How can a binder satisfy the polar backbone of an exposed β-strand while also covering the greasy side chains around it? That is the problem posed by this site on a Roadblock/LAMTOR2 domain-containing protein from a Euryarchaeota archaeon. The binder is a nanobody. All structures and effects on binding here are computed, and none has been tested by experiment.

Target sequence: MLSNIIGDLVDGDSIVAAALINPDGFTIERTSIDLRPNDLMSLFDLTEDADIVSILTTDFTVTRRKFTTGHLVIIQSPKNANIGKARLRLEQSCALIENYL

Starting nanobody: EVQLVESGGGLVQAGGSLRLSCAASGSTSNMRSTGWYRQAPGKQRVVVASISSGGSTKYSNSVKGRFTISRDNAKNTVYLQMNSLKPEDTAVYYCWLYLDNGILYWGQGTQVTVSS

Predicted starting complex, target first:
């Protein structure tokens, strides 16, 4: 199930929340009500069309992974987390996620 | 780790000028682009100006000819010179720094208020 795969991204260390967004922009899975992908999408306006982008603000850190299907996965990390570890964990799960899209 | 600190905001009469500064701490040697967003009350954030690592600048149509973005590489600081200010320019102005490793840093913002 996609919900199990998205939930398995959360390790409580580098990733504390995750969400899946369909190509139409709707959130179809999320591990936390406090992760609101629609509020975050404007922050990615400047990132050019890169497959993976991380945004570090003074209040939070989020990473977006774009899939060839048009789906997006957004993960949230603690403010001072190791972003390289978070990005690696997400990339290691990408093939599995793609299989269920 | 990079931290961004905006300064130079404030209250100014229409027609006046302000210069915003955004100082970056930490390594910026792999910068791809940097610039300024603004967000007015009840509005979406919009890009105001950007400057690339190669020095190429872009501006929104609403600020062209009035605003100038520049960068001092020795100080790791990007500036926004805002001339001929209008009440419509009232917003919180945020700087951002985008690195070539796909990481975007975003400041806490500085308030600019233009009175008529």
């Amino acid at each position: 199930m996609l919900s199990n795969i998205i939930g398995d991204l959360v390790d409580g260390d580098s990733i504390v929340a995750a969400a899946l967004i369909n190509p139409d922009g709707f959130t179809i899975e999320r591990t936390s009500i406090d992760l609101r992908p629609n509020d975050l999408m404007s922050l990615f306006d400047l990132t050019e069309d890169a497959d993976i982008v991380s945004i570090l603000t003074t209040d939070f850190t989020v990473t977006r992974r774009k899939f060839t299907t048009g789906h997006l996965v957004i993960i949230q990390s603690p403010k001072n987390a190791n972003i390289g570890k978070a990005r690696l964990r997400l990339e290691q799960s990408c093939a599995l996620i793609e299989n269920y899209l | 780790e990079v931290q961004l600190v905006e300064s130079g905001g404030g209250l100014v009469q229409a027609g006046g000028s302000l210069r915003l500064s955004c100082a970056a701490s930490g390594s910026t040697s792999n910068m791809r682009s940097t610039g300024w967003y603004r967000q007015a009350p009840g509005k979406q954030r919009v890009v105001v100006a950007s400057i690339s690592s190669g020095g190429s600048t872009k501006y929104s149509n609403s600020v062209k000819g009035r605003f100038t973005i520049s960068r001092d590489n020795a100080k790791n600081t990007v500036y926004l010179q805002m001339n001929s200010l209008k009440p419509e320019d009232t917003a919180v102005y945020y700087c951002w720094l985008y690195l070539d490793n796909g990481i975007l840093y975003w400041g806490q913002g500085t308030q600019v208020t233009v009175s008529s």

Residues are numbered sequentially along each chain, not by an antibody scheme. In the starting model, the nanobody's CDR3 loop and adjoining framework run alongside the target strand, with Gly102, Leu104 and Trp106 forming backbone hydrogen bonds to target Ser54 and Leu56. Every substitution is in the nanobody, and each variant is compared with its parent, the best design so far.

## Position 98

Tyr98 in CDR3 rests against target Thr47. What happens with leucine in place of Tyr98?

The substitution is predicted to be harmful, so the starting design remains the parent. No reliable binding pose emerges. Leucine keeps hydrophobic character but gives up the ring and hydroxyl, either of which may matter beside this partly polar target loop.

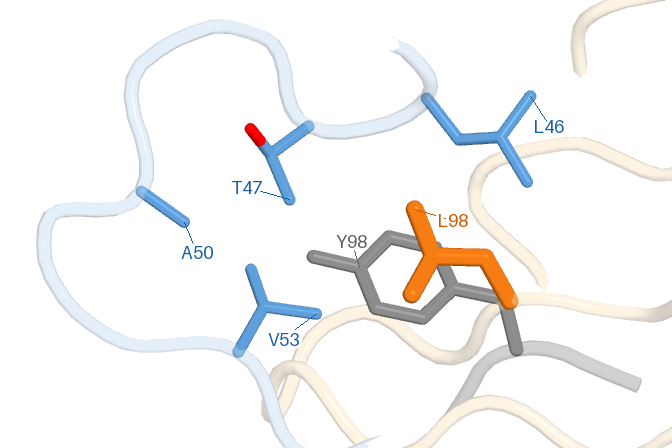
Leucine (orange) in place of Tyr98 (gray), with target Leu46, Thr47, Ala50 and Val53 in blue. Each close-up shows one of several predicted models, with close polar atoms joined by dashes; the text counts only contacts that most of the models share.

## Position 105

Tyr105 lies against target Leu56, between two nanobody residues that bond to the target backbone. How does proline in place of Tyr105 fare?

It is predicted to destabilize the complex and is dropped. The nanobody cannot be placed with confidence, plausibly because proline's constrained backbone distorts the pairing segment.

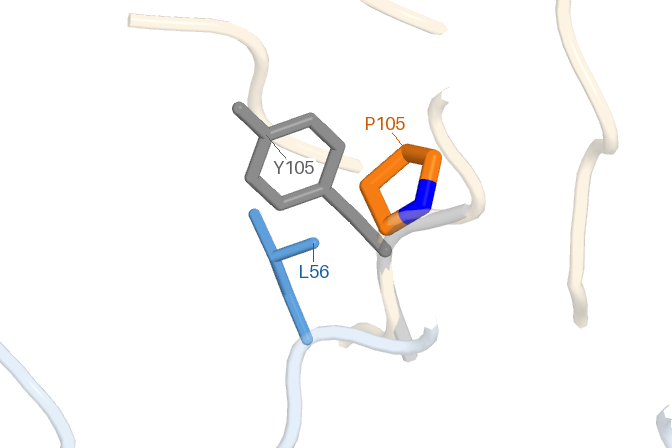
Proline in place of Tyr105, beside target Leu56.

## Positions 32, 98 and 105

Arg32 in CDR1 has no lasting target contact, while Tyr98 and Tyr105 meet target Thr47 and Leu56. What follows from asparagine in place of Arg32, threonine in place of Tyr98 and phenylalanine in place of Tyr105?

The combination is predicted to be deleterious, and the parent stays. The pose is uncertain. Losing Tyr98 is a reasonable suspect given the leucine result, but the three effects cannot be separated.

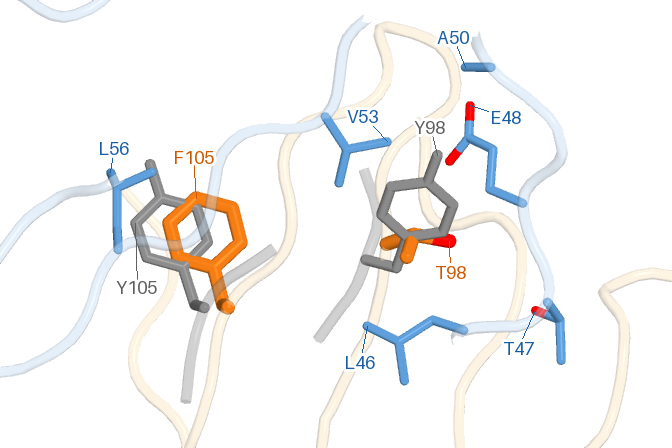
Threonine in place of Tyr98 and phenylalanine in place of Tyr105, near target Thr47, Glu48 and Leu56.

## Positions 32 and 104

Leu104 bonds to the backbone of target Ser54 and Leu56 and leans on target Ile55; Arg32 has no steady partner. What about tryptophan in place of Arg32 with aspartate in place of Leu104?

This pair is predicted to be harmful and is discarded. No dependable pose is found. Burying a carboxylate beside target Ile55 would probably be costly, though the tryptophan may contribute.

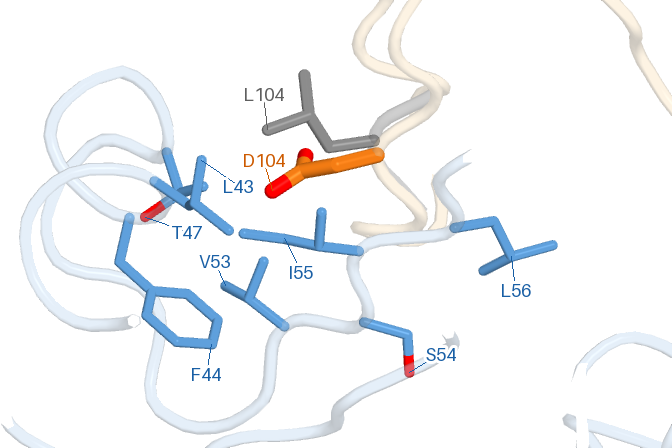
Aspartate in place of Leu104, overlaid on the parent's pose near target Leu43, Phe44 and Ile55.

## Position 32

Arg32 makes no persistent contact with the target. Does leucine in place of Arg32 matter?

The change is predicted to be neutral, and the parent is retained. Leu32 also finds no partner, which may explain the indifference. Elsewhere, nanobody Tyr37 gains a hydrogen bond to the backbone of target Ser42, while nanobody Val47 leaves target Leu46.

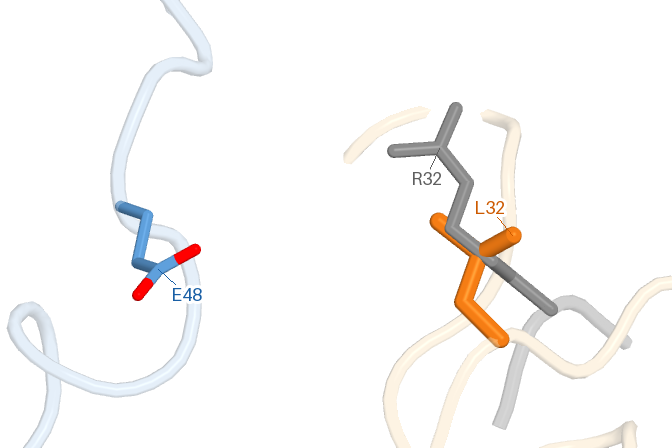
Leucine in place of Arg32, near target Glu48.

## Ring size at 98

Tyr98 presents a single ring to target Thr47. What does tryptophan in place of Tyr98 do?

Tryptophan is predicted to be deleterious, so tyrosine stays. The model settles on no convincing pose. Since leucine also does poorly, the position may depend on tyrosine's shape or hydroxyl more than on hydrophobicity.

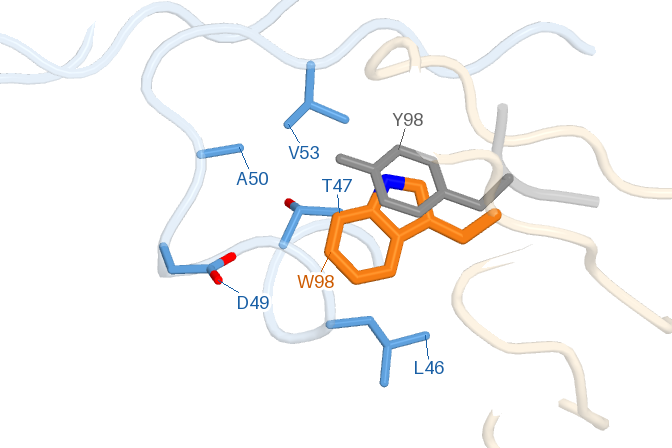
Tryptophan in place of Tyr98, with target Leu46, Thr47, Asp49 and Ala50.

## Charge at 104

The side chain of Leu104 touches target Ile55. What is the effect of arginine in place of Leu104?

The variant is predicted to destabilize the complex and is set aside. Its binding geometry is unresolved. Taken with the aspartate variant, this suggests that the nonpolar surroundings suit neither charge.

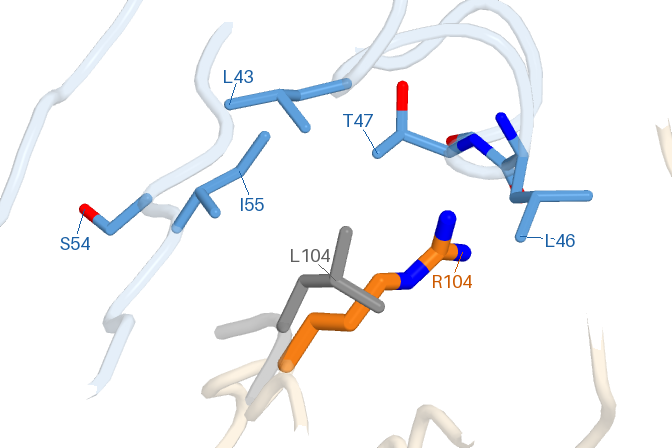
Arginine in place of Leu104, overlaid on the parent's pose near target Leu43, Leu46, Thr47 and Ile55.

## Positions 101 and 105

The backbone of Asn101 hydrogen-bonds to target Arg87, and Tyr105 covers target Leu56. How do aspartate in place of Asn101 and isoleucine in place of Tyr105 perform?

Together they are predicted to be beneficial, and this variant becomes the parent. Asp101 only grazes target Arg87, and Ile105 only brushes target Leu56, which nanobody Glu1 now contacts. These contacts do not explain the gain. Attraction to the arginine or isoleucine's preference for strands could contribute, but neither substitution is isolated.

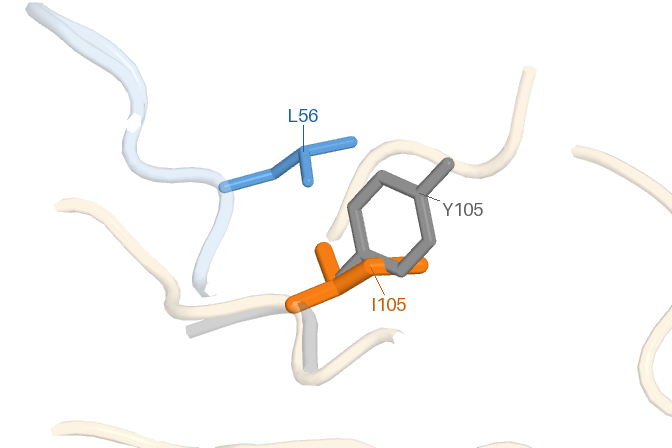
Isoleucine in place of Tyr105, beside target Leu56.

## Positions 30, 33 and 102

Asn30 and Ser33 in CDR1 lack steady target contacts, and Gly102 pairs with the backbone of target Ser54. What comes of glycine in place of Asn30, aspartate in place of Ser33 and aspartate in place of Gly102?

The set is predicted to stabilize the complex, and all three are carried forward. Asp102 keeps the strand bond, nestles against target Ala50 and Val53, and adds a hydrogen bond from its backbone to target Arg87. Nanobody Trp106 shifts from target Leu43 to Leu46, and nanobody Glu1 loses its contact. Asp33 sits near the like charge of target Glu48, so Asp102 seems the likelier contributor, though this variant alone cannot show it.

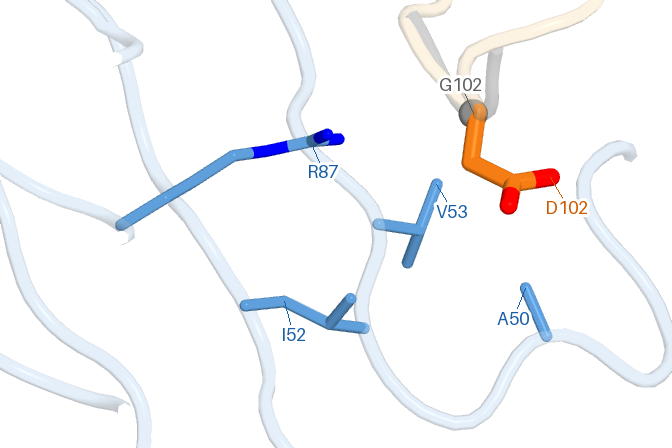
Aspartate in place of Gly102, with target Ala50, Ile52, Val53 and Arg87.

## Position 102

Asp102 now touches target Ala50, Val53, Ser54 and Arg87. What happens with glycine in place of Asp102?

The reversal is predicted to be very harmful, so aspartate remains. Of those contacts, glycine keeps only the backbone bond to target Ser54, and renewed packing by nanobody Val47 and Trp106 does not compensate. This isolates Asp102 as important, probably for its packing and its charge near target Arg87; glycine may also loosen the loop.

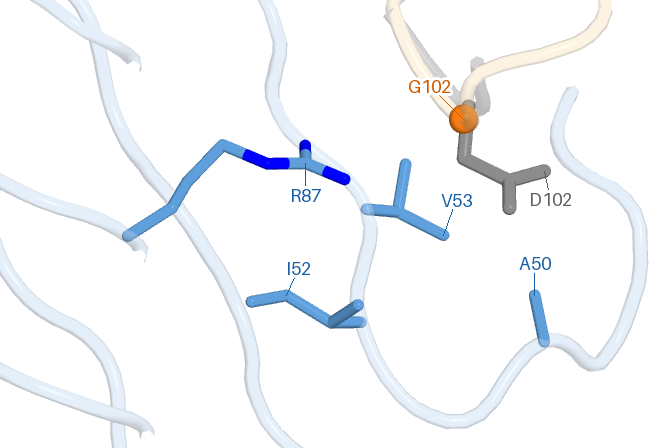
Glycine in place of Asp102, with target Ala50, Val53 and Arg87.

## Positions 103 to 105

Ile103 and Ile105 flank target Leu56, while Leu104 pairs with the strand and now contacts target Leu46, Thr47 and Ile55. What results from threonine in place of Ile103, proline in place of Leu104 and methionine in place of Ile105?

These are predicted to destabilize the complex severely, and none is kept. No trustworthy pose remains. Proline lacks the amide hydrogen used in strand pairing, making it a likely, though unproven, cause.

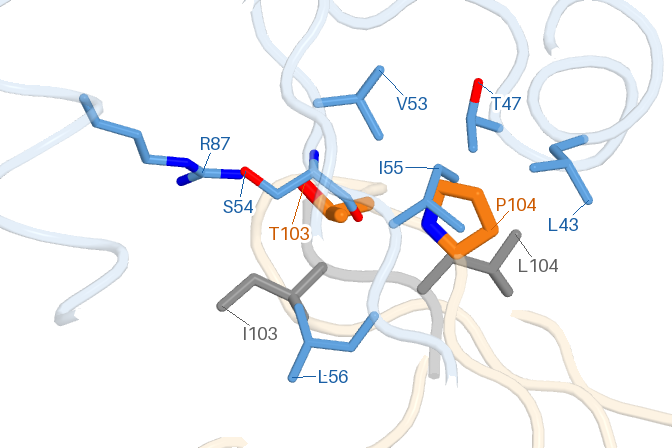
Proline in place of Leu104 and threonine in place of Ile103, overlaid on the parent's pose along target Ser54, Ile55 and Leu56.

## A ring at 104

Leu104 sits among target Leu46, Thr47 and Ile55. How does the site respond to tyrosine in place of Leu104?

The substitution is predicted to be strongly deleterious, and leucine stays. Tyr104 preserves the strand bonds, contacts target Thr47, Val53 and Ile55, and hydrogen-bonds to the backbone of target Glu48. The framework gains packing too. However, nanobody Tyr98 loses target Thr47, and Asp102 loses its bond to target Arg87. The larger ring seems to win contacts at its neighbors' expense.

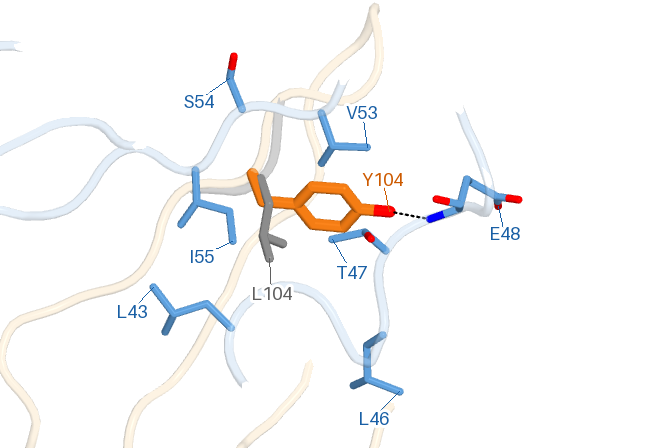
Tyrosine in place of Leu104, among target Thr47, Glu48, Val53 and Ile55.

## Positions 102 and 105

Asp102 lies by target Ala50, Val53 and Arg87, and Ile105 touches target Leu56. What about asparagine in place of Asp102 with tyrosine in place of Ile105?

The pair is predicted to be very harmful, leaving the parent unchanged. The complex cannot be modeled confidently. Asparagine resembles aspartate without its charge, hinting that charge matters, but the restored tyrosine may share responsibility.

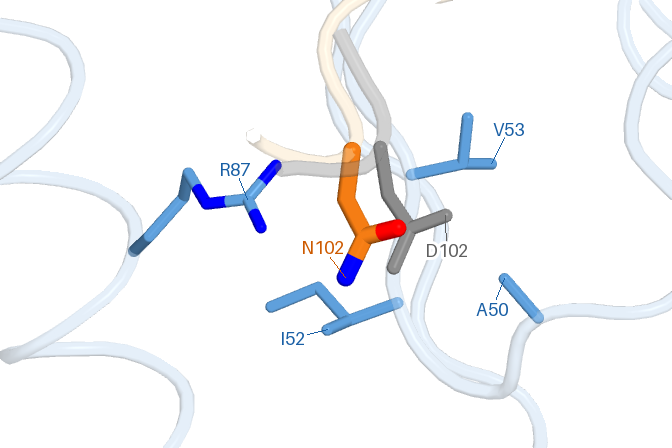
Asparagine in place of Asp102, with target Ala50, Val53 and Arg87.

## Positions 98, 102 and 103

Tyr98 meets target Thr47, Asp102 adjoins target Ala50, Val53 and Arg87, and Ile103 touches target Leu56. How does a variant fare with tryptophan in place of Tyr98, leucine in place of Asp102 and histidine in place of Ile103?

It is predicted to be highly deleterious and is rejected. No credible pose is available to apportion blame, although replacing either Tyr98 or Asp102 alone is unfavorable in earlier variants.

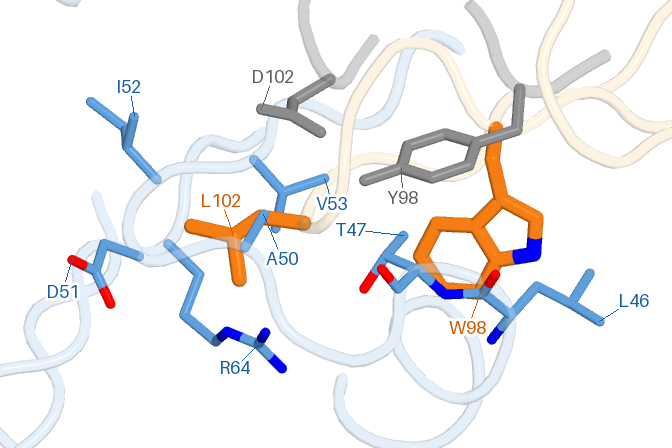
Leucine in place of Asp102 and tryptophan in place of Tyr98, overlaid on the parent's pose near target Thr47, Ala50 and Val53.

## Position 96

Trp96, at the base of CDR3, presses against target Leu46. What does tyrosine in place of Trp96 do?

Though conservative, the change is predicted to destabilize the complex greatly and is not kept. Tyr96 still reaches target Leu46, as nanobody Val47 now does, but nanobody Trp106 moves from there to target Leu43, and Leu104 loses target Thr47. The broad indole may organize the surrounding hydrophobic cluster.

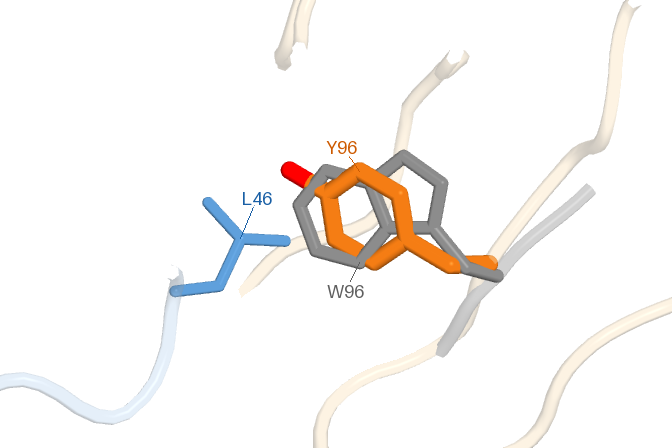
Tyrosine in place of Trp96, beside target Leu46.

## A small residue at 96

Trp96 offers target Leu46 a wide nonpolar face. What follows from serine in place of Trp96?

Serine is predicted to be very harmful, so tryptophan is retained. Ser96 scarcely reaches target Leu46, and nanobody Leu104 and Trp106 lose the same contacts as with tyrosine. New contacts by nanobody Arg45 and Trp106 do not make up for this, again suggesting that the cluster needs the full indole.

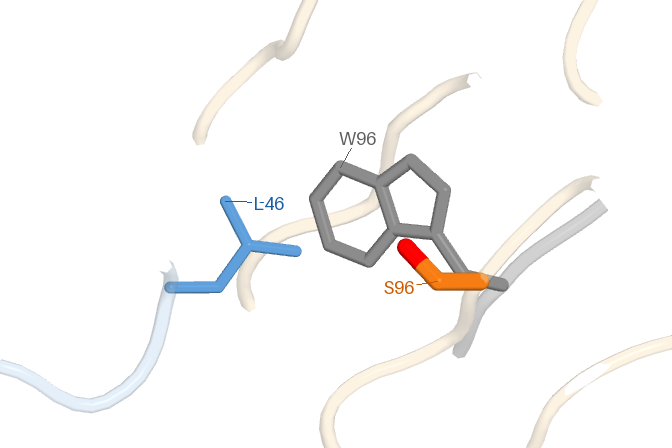
Serine in place of Trp96, beside target Leu46.

## Positions 102, 103 and 105

Asp102 fits against target Ala50 and Val53, while Ile103 and Ile105 contact target Leu56. What is the effect of glutamate in place of Asp102 and phenylalanine in place of both Ile103 and Ile105?

The trio is predicted to be strongly deleterious, and the parent stands. Glu102 forms a salt bridge with target Arg87, both rings touch target Leu56, and Phe103 also reaches target Ser54 and Arg87. Yet packing on target Ala50 and Val53 disappears, as does the backbone bond from Asp101 to target Arg87, and nanobody Leu104 and Trp106 lose contacts. A salt bridge apparently cannot offset the altered fit, whichever substitution causes it.

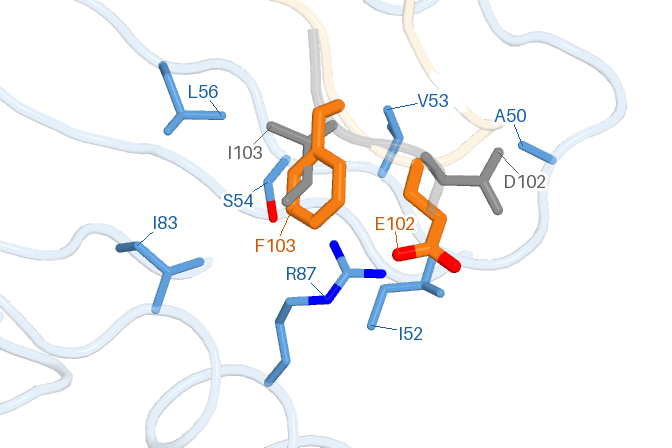
Glutamate in place of Asp102 and phenylalanine in place of Ile103, with target Val53, Ser54, Leu56 and Arg87.

## Position 100

Asp100 in CDR3 has no consistent target contact. Does tryptophan in place of Asp100 make a difference?

It is predicted to be helpful and joins the parent. Trp100 makes no steady contact either, so the interface offers no explanation. An effect on loop conformation or local charge is possible.

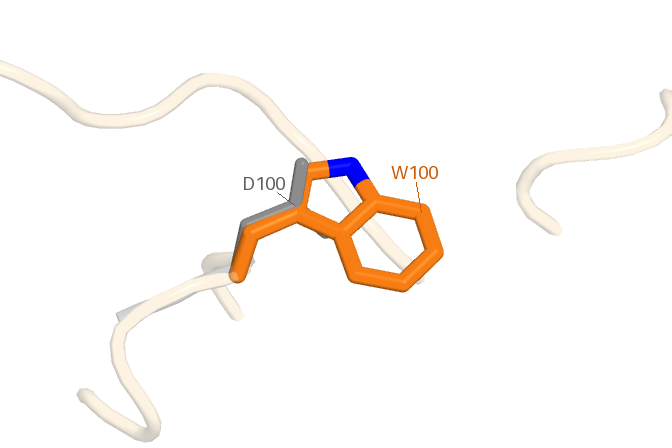
Tryptophan in place of Asp100, with no target residue close enough to show.

## Position 31

Met31 in CDR1 has no regular partner on the target. What happens with leucine in place of Met31?

Leucine is predicted to be beneficial and is kept. It likewise forms no lasting contact, leaving the gain unexplained, though it might alter packing within the nanobody.

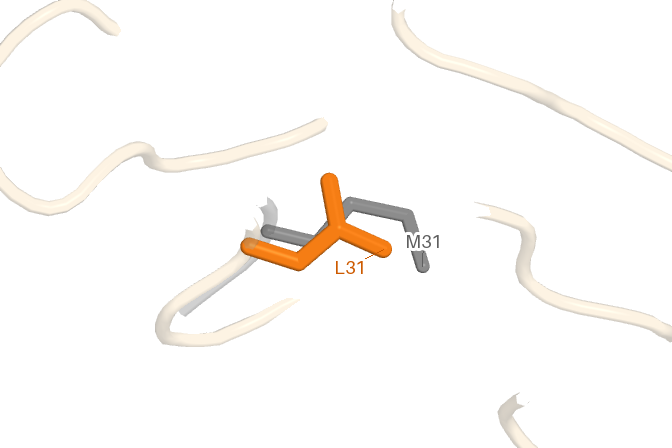
Leucine in place of Met31, with no target residue near enough to draw.

## The resulting design

This last variant is the best overall, with predicted binding far better than the starting design's. It carries Gly30, Leu31, Asp33, Trp100, Asp101, Asp102 and Ile105.

Final nanobody: EVQLVESGGGLVQAGGSLRLSCAASGSTSGLRDTGWYRQAPGKQRVVVASISSGGSTKYSNSVKGRFTISRDNAKNTVYLQMNSLKPEDTAVYYCWLYLWDDILIWGQGTQVTVSS

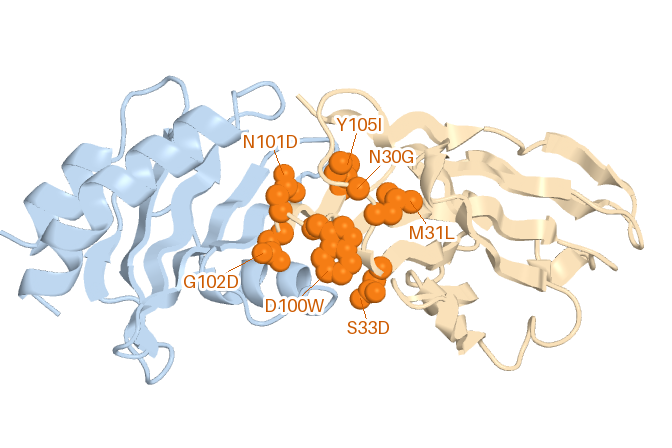
The final complex, with the target pale blue, the nanobody pale orange and side chains that differ from the start as orange spheres.

## What this target wants

The predictions favor a binder that pairs with the target strand, using the backbone of positions 102, 104 and 106 to bond with target Ser54 and Leu56. At binder position 102 they favor aspartate, a short acidic side chain that fits against target Ala50 and Val53 near Arg87. At 104 they favor leucine, nonpolar and moderate in size, among target Leu46, Thr47 and Ile55.

Around this core, binder Trp96 and Trp106 cover target Leu46, and binder Ile103 and Ile105 flank target Leu56. Binder Tyr98 rests on target Thr47 and, in the final model, hydrogen-bonds to the backbone of target Glu48. Binder Trp100 and Leu31 are also favored, for reasons the contacts do not reveal.

The predictions argue against proline in the pairing segment, charge or a bulky ring at 104, smaller side chains at 96, and replacing Tyr98 or Asp102. They also disfavor gaining a hydrogen bond or salt bridge at the cost of the packing around it.